The target is a putative pre-16S rRNA nuclease from candidate phyla bacteria: MRIMAIDYGKKRVGIAISDSLCVISQPLLTLKAKSQKDLIARLKCIIEENNVGFVIVGNPLSHKGELTEMSQEIHRFLKKFRTSIDIKVKLWDERFTSRYALKIMKDIGLKKQKDKIDQIAASIMLDEYLKSQPARTI

The starting design was a 68-residue minibinder: PSIAEIEAKLKRAEAKYDETLDRMDFIMSQKNSYKDSKSYSEFLELRRLLVSYAEEIIRLRKELKAAQ

Backbone model:
Amino acid sequence: MRIMAIDYGKKRVGIAISDSLCVISQPLLTLKAKSQKDLIARLKCIIEENNVGFVIVGNPLSHKGELTEMSQEIHRFLKKFRTSIDIKVKLWDERFTSRYALKIMKDIGLKKQKDKIDQIAASIMLDEYLKSQPARTI
Amino acid sequence: PSIAEIEAKLKRAEAKYDETLDRMDFIMSQKNSYKDSKSYSEFLELRRLLVSYAEEIIRLRKELKAAQ
């Protein structure tokens, strides 16, 4: 099974997936959904097509650990996700690893490449999650 | 350094950032790009460079603002 990372945003949602051994991460696509309902339906298709068994969602806390309006939006998303898709999902806190780098990349403002940035950001987050886990096979 | 020098450095860093993204996009569009260890190693290096150029751009933008 593969692990999926979701870089959640109101306008764009960046997606990355692992390999079947959960060792490497790769950008997959960026979703521009009309609603959370539409987003969840599209995610369900991607999860099934890619044999995903576990999902992480980035937590957009500030560098001070404060909850943001976006953090509240993500909690609403997770509530709907959990009722609609029978898969384990975890809110992943990136505060101490690559959060600053991801913020910089998104803040650069090179408009034509934002979809690629969101996917790459998701892949960085997933890579750090994979490296933070104990080895599953030795 | 002058405002013109900072602006020139900023333009070069932004161009390198864009170039790095284009190279990464090419790798991401290849089928089985992550099965080849060389392609995956190249992707990881480009990802590191992207972060480095982004950091440089932010530093230069701050420096430019302070000089104005």

The binder laid two helices against a helical face of the target. The site had a hydrophobic middle, including the target's Met105, Ile117, Ile120 and Ile124, bordered by Lys116 and Asp127, with Ile24, Gln26 and Pro27 to one side. All structures and outcomes here came from prediction, not measurement. Each mutant was built on the best design so far, called the working design.

## Mutant 1: Arg47Leu

Arg47, in the binder's second helix, lay against the target's Ile120, Ile124 and Asp127 and formed a salt bridge with that aspartate. Leucine was predicted to impair binding. The mutant had no reliable bound structure. Leucine can match arginine's greasy stem but not its charged tip, which may explain the loss.

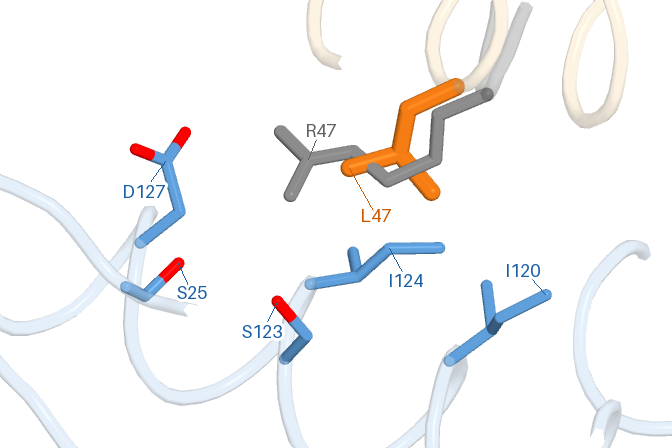
Arg47Leu near the target's Ile120, Ile124 and Asp127, with the old side chain gray, the new one orange and target residues blue. These views use one predicted model apiece and draw its polar contacts as dashes; the discussion ignores those that don't recur across predictions.

## Mutant 2: Ser29Asp

Ser29, in the binder's first helix, made no consistent contact with the target. With aspartate, the modelled binder was likely tighter than the working design. Asp29 formed a salt bridge with the target's Lys116, apparently putting an idle position to use. The mutation was kept.

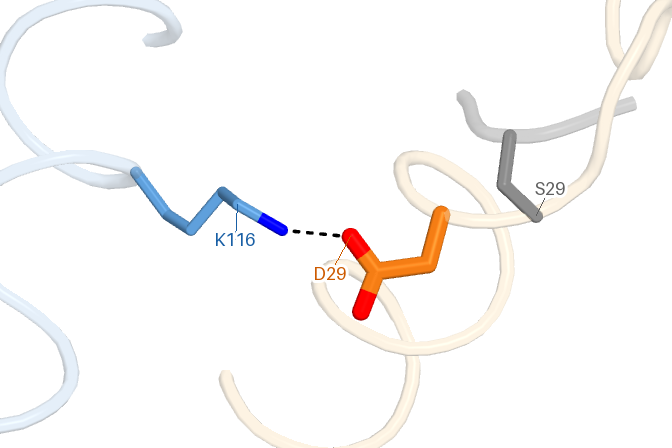
Ser29Asp beside the target's Lys116.

## Mutant 3: Tyr17Glu

The binder's Tyr17, in the first helix, hydrogen-bonded to the backbone of the target's Met105 and touched Ile108. The glutamate mutant was expected to outperform the working design, and it was carried forward.

Glu17 rested on Met105 and paired with the target's Lys111. The second helix also changed partners: Leu50 traded Met105 for Leu102, and Val51 gained Ser98 and Leu102. The benefit could have come from the new charge pair, this reseating, or both.

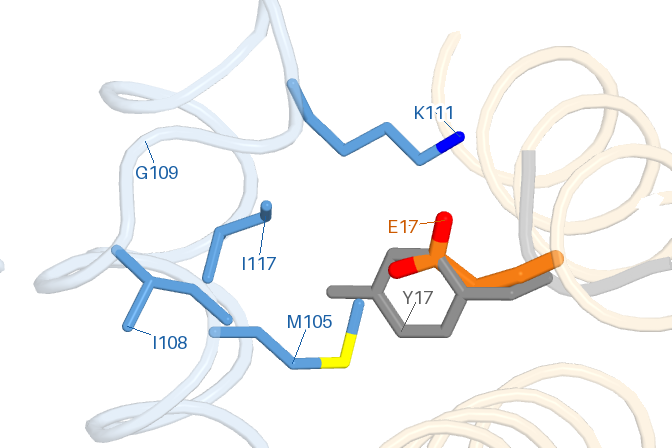
Tyr17Glu among the target's Met105, Ile108 and Lys111.

## Mutant 4: Glu55Tyr and Arg61Val

In the binder's second helix, Glu55 touched the target's Ala101, while Arg61 only grazed Ile108 and Leu110. Predicted affinity fell sharply with the two mutations, and no dependable complex emerged. The old contacts were too modest to explain this, and neither mutation could be blamed individually.

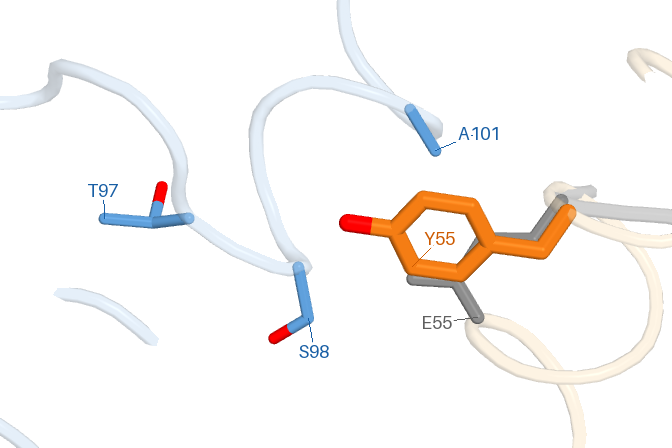
Glu55Tyr, laid onto the earlier design's pose, near the target's Thr97, Ser98 and Ala101.

## Mutant 5: Phe43Leu

Phe43, in the binder's second helix, sat against the target's Pro27. With leucine, the computed interaction was strongly disfavoured, and the binder's placement became uncertain. Aromatic rings stack well on proline, and a smaller, branched side chain probably could not supply the same flat surface.

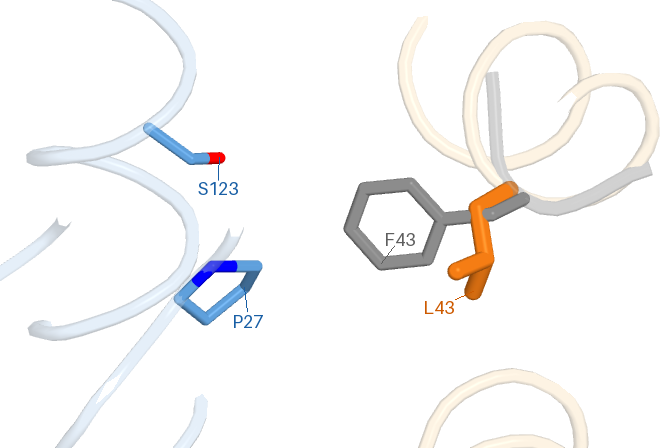
Phe43Leu, laid onto the earlier design's pose, beside the target's Pro27 and Ser123.

## Mutant 6: Leu50His

The binder's Leu50 nestled against the target's Leu102 and Ile120. The histidine mutant was predicted to bind far more loosely, and it had no trustworthy docked structure. Burying a polar ring among these hydrocarbon side chains was probably costly, since they offer no partners for its nitrogens.

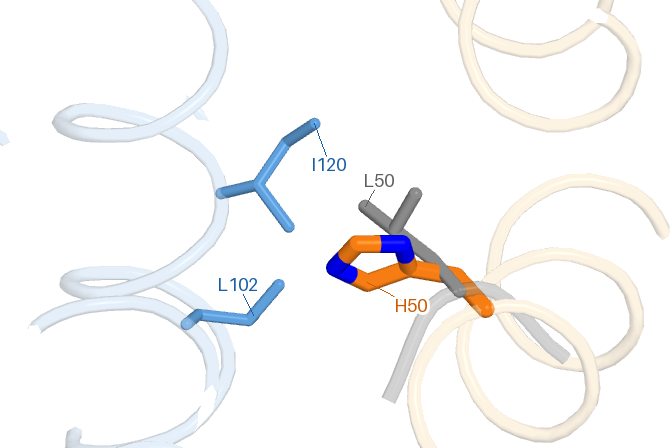
Leu50His, laid onto the earlier design's pose, near the target's Leu102 and Ile120.

## Mutant 7: Arg47Asn

By now the binder's Arg47 also hydrogen-bonded to the side chain and backbone of the target's Ser123, alongside its packing and its salt bridge to Asp127. Asparagine probably weakened binding severely, according to the prediction. No convincing complex formed. Although polar, asparagine is short and neutral, so it seems unlikely to span that network.

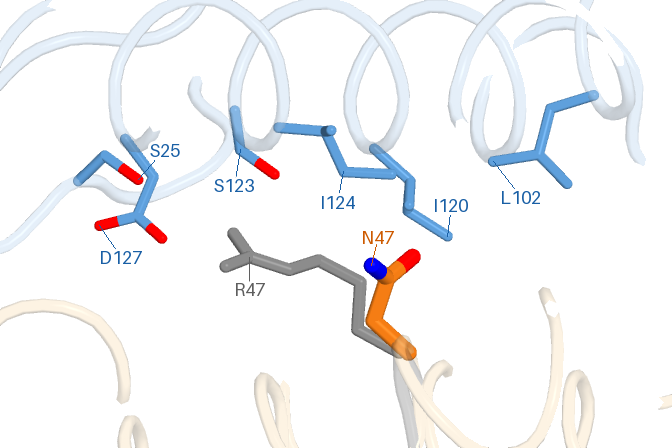
Arg47Asn, laid onto the earlier design's pose, near the target's Ile120, Ser123, Ile124 and Asp127.

## Mutant 8: Met28Gln

Met28, in the binder's first helix, touched the target's Pro27, Lys116, Gln119 and Ile120. The glutamine mutant came out as a likely looser binder in the model.

Gln28 held only Pro27. The binder's Asp29 also lost its salt bridge, and Tyr34 lost Pro27. The two side chains are similar in length, so methionine's nonpolar character was probably what held this cluster together.

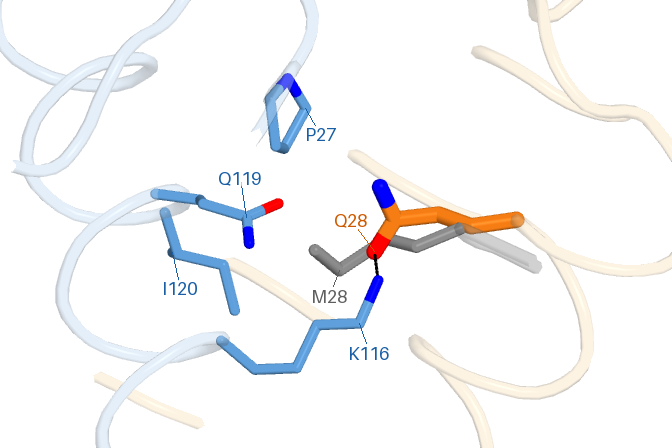
Met28Gln among the target's Pro27, Lys116, Gln119 and Ile120.

## Mutant 9: Asp22Asn

Asp22, in the binder's first helix, hydrogen-bonded to the target's Gln113. The asparagine mutant was expected to match the working design, which stayed in place. Asn22 made the same hydrogen bond, suggesting that this neutral partner did not need a charge opposite it.

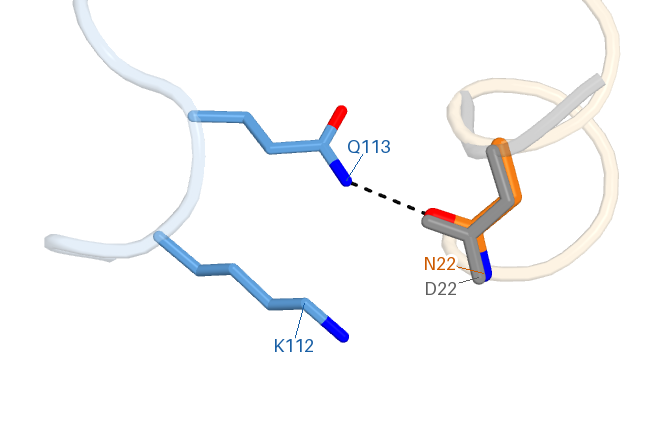
Asp22Asn near the target's Lys112 and Gln113.

## Mutant 10: Tyr34Met

Tyr34, in the loop between the binder's helices, covered the target's Gln26 and Pro27. Predicted affinity stayed about level with methionine, and the mutation was not adopted. Met34 still touched Pro27 and made a backbone hydrogen bond to Gln26, so another sizeable hydrophobic residue could apparently stand in for the ring.

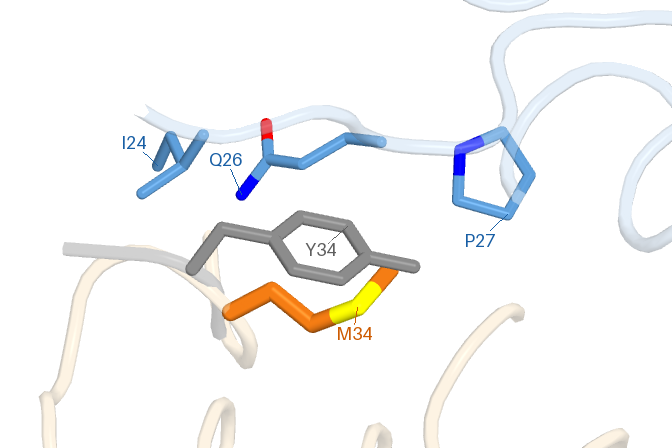
Tyr34Met beside the target's Ile24, Gln26 and Pro27.

## Mutant 11: Arg47Thr

The binder's Arg47 still tied together the target's Ile120, Ser123, Ile124 and Asp127. With threonine, the modelled interaction was heavily disfavoured, leaving no credible bound arrangement. Like leucine and asparagine, threonine lacks arginine's reach and charge, and its branching near the backbone also suits helices poorly.

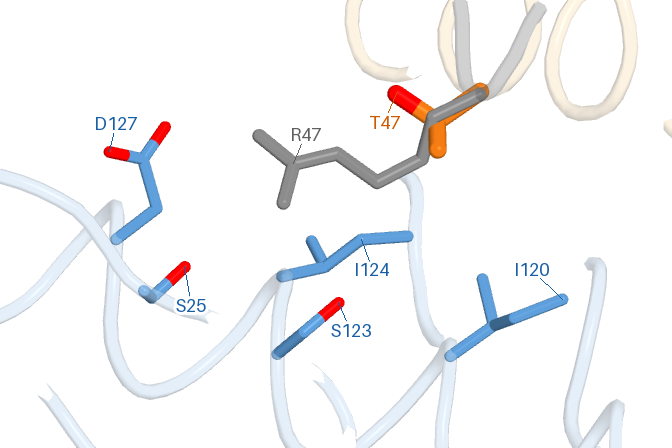
Arg47Thr, laid onto the earlier design's pose, near the target's Ile120, Ser123, Ile124 and Asp127.

## Mutant 12: Leu50Phe

Leu50 was the binder's contact with the target's Leu102 and Ile120. The phenylalanine mutant was predicted to bind about as well as the working design, and it was set aside.

Phe50 kept Leu102 and exchanged Ile120 for Ile117, while the binder's Arg47 and Ala54 lost a little packing. Since this ring was tolerated, histidine's trouble was more likely polarity than size.

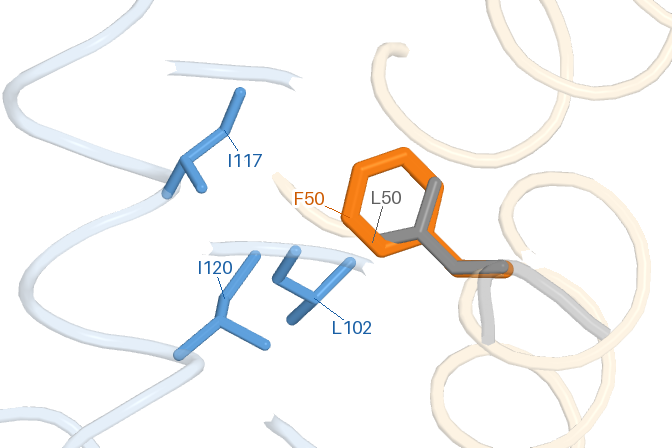
Leu50Phe among the target's Leu102, Ile117 and Ile120.

## Mutant 13: Asp18Glu

Asp18, in the binder's first helix, formed a salt bridge with the target's Lys111. Glutamate made no clear difference to computed binding, so aspartate stayed. The longer side chain paired with Lys112 instead, apparently an even trade between neighbouring lysines on a target loop.

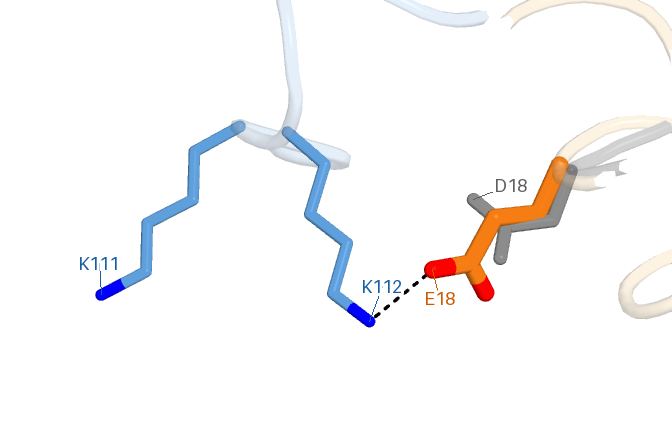
Asp18Glu beside the target's Lys111 and Lys112.

## Mutant 14: Asp25Ser

Asp25, in the binder's first helix, leaned on the target's Lys116 and formed a salt bridge with it. The serine mutant was likely tighter, by prediction, and became the working design.

Ser25 still touched Lys116 and added a hydrogen bond to Gln113. With Asp29 already serving that lysine, a second acid may have been worth less than a new polar contact.

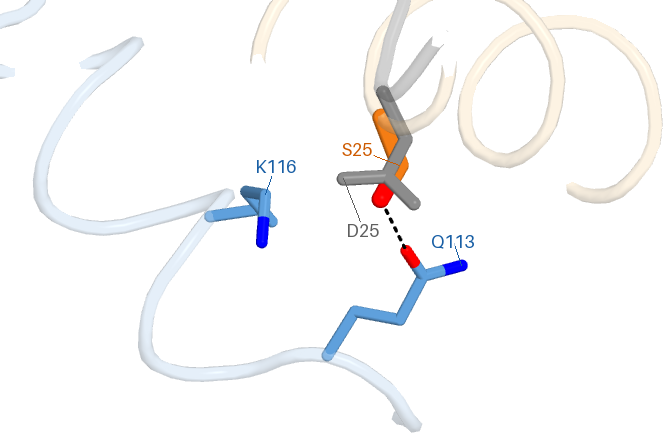
Asp25Ser near the target's Gln113 and Lys116.

## Mutant 15: Glu17Phe and Tyr34Phe

The binder's Glu17 touched and paired with the target's Lys111, while Tyr34 lay over Gln26 and Pro27. The double mutant was expected to outperform the working design, and both mutations were kept.

Phe17 packed against the target's Leu102, Met105, Lys111 and Ile117, and Phe34 retained tyrosine's contacts. The binder's Ala54 also gained Met105, and Arg61 gained Ile108. Fuller hydrophobic packing around position 17 is a plausible reason, but the two mutations' shares could not be separated.

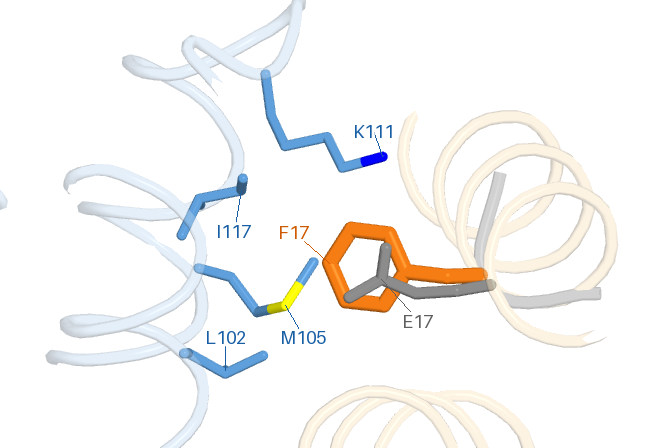
Glu17Phe among the target's Leu102, Met105, Lys111 and Ile117.

## Mutant 16: Phe17Tyr

This mutation added a hydroxyl to the binder's Phe17, which lay among the target's Leu102, Met105, Lys111 and Ile117. Predicted affinity went down.

Tyr17 returned to its earlier contacts, the Met105 backbone and Ile108. The binder's Leu50 and Val51 both lost Leu102, although Leu50 regained Met105 and Ile57 gained Ile108. This largely reversed the shift seen with Tyr17Glu, suggesting that the hydroxyl's hydrogen bond held the binder in a less favourable seat.

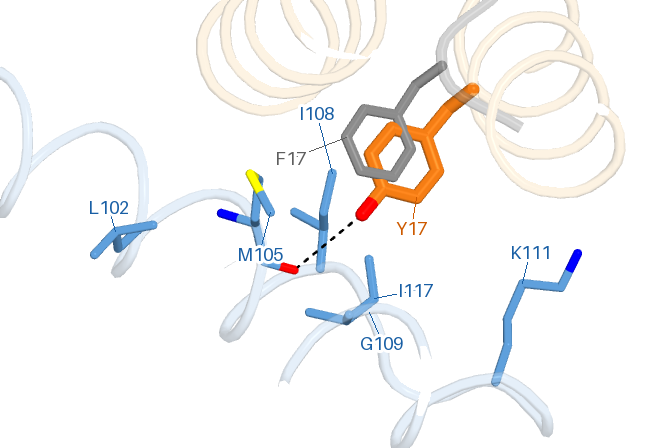
Phe17Tyr near the target's Leu102, Met105, Ile108, Lys111 and Ile117.

## Mutant 17: Arg47Gln and Leu50Trp

The binder's Arg47 engaged the target's Ile120, Ser123, Ile124 and Asp127, and Leu50 touched Leu102 and Ile120. With both replaced, the computed interaction was disfavoured.

Gln47 kept Ile124 and a hydrogen bond to Ser123 but lost the salt bridge. Trp50 spread across Leu102, Ile117, Ile120 and Ile124, while the binder's Phe17 lost Ile117 and Lys111, and Asp18 lost its salt bridge. The missing charge fits the other results at position 47, though tryptophan's bulk may also have contributed.

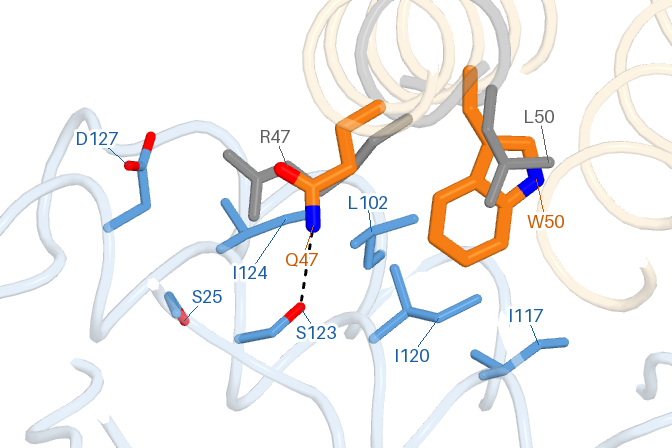
Arg47Gln and Leu50Trp near the target's Leu102, Ile117, Ile120, Ser123, Ile124 and Asp127.

## Mutant 18: Arg61Glu

Arg61, late in the binder's second helix, rested on the target's Ile108. The glutamate mutant was predicted to bind much like the working design, and it was not kept. Glu61 only brushed Ile108, and the binder's Phe17 and Asp18 lost Lys111. Tolerance of a charge reversal suggested that this edge position contributed little.

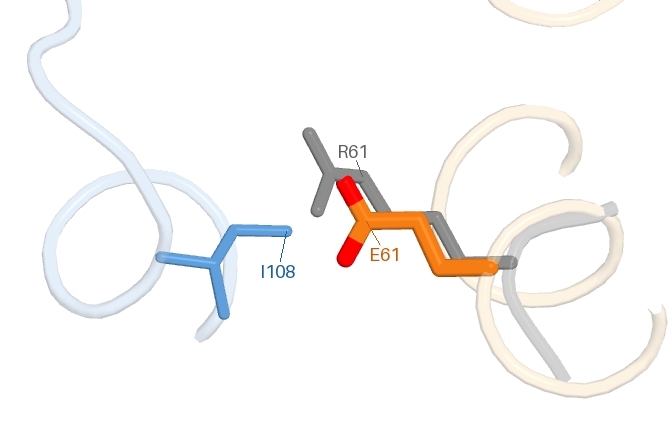
Arg61Glu beside the target's Ile108.

## Mutant 19: Phe34Ala

Phe34, in the binder's loop, covered the target's Gln26 and Pro27. Alanine was predicted to impair binding greatly. Ala34 had no lasting contact with the target. Tyrosine, methionine and phenylalanine had all reached this patch, so a lone methyl group was probably too small.

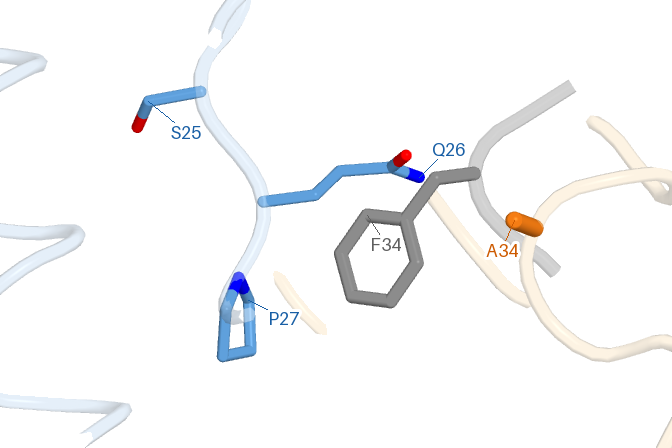
Phe34Ala near the target's Ser25, Gln26 and Pro27.

## The final design

The best design overall was mutant 15, which differed from the start by Tyr17Phe, Asp25Ser, Ser29Asp and Tyr34Phe. Its interface was modelled with confidence, and its predicted binding was far better than the starting design's.

Its sequence was: PSIAEIEAKLKRAEAKFDETLDRMSFIMDQKNSFKDSKSYSEFLELRRLLVSYAEEIIRLRKELKAAQ

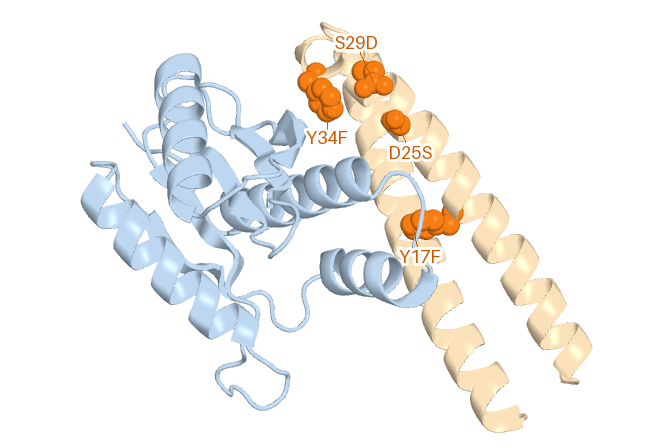
The final complex, with the target pale blue, the binder pale orange and side chains that differ from the start as orange spheres.

## What this target wants

The predictions favour nonpolar side chains across the middle of the site. On the binder, that means phenylalanine at 17 against the target's Leu102, Met105 and Ile117, leucine or phenylalanine at 50 against Leu102, and methionine at 28 between Pro27 and Ile120. They also favour covering the target's Pro27 with a ring at binder position 43 and a large hydrophobic residue at 34.

Among polar contacts, the predictions lean most on the binder's Arg47, whose stem lies on isoleucines while its tip reaches the target's Ser123 and Asp127. They favour aspartate at 29 for the target's Lys116 and, with that in place, serine at 25 for Gln113. Binder positions 18, 22 and 61 tolerated the substitutions tried singly.

The changes to avoid, by these predictions, are a shorter, uncharged residue at 47, polar replacements at 28 or 50, leucine at 43, alanine at 34, and tyrosine at 17, even though it offers a hydrogen bond.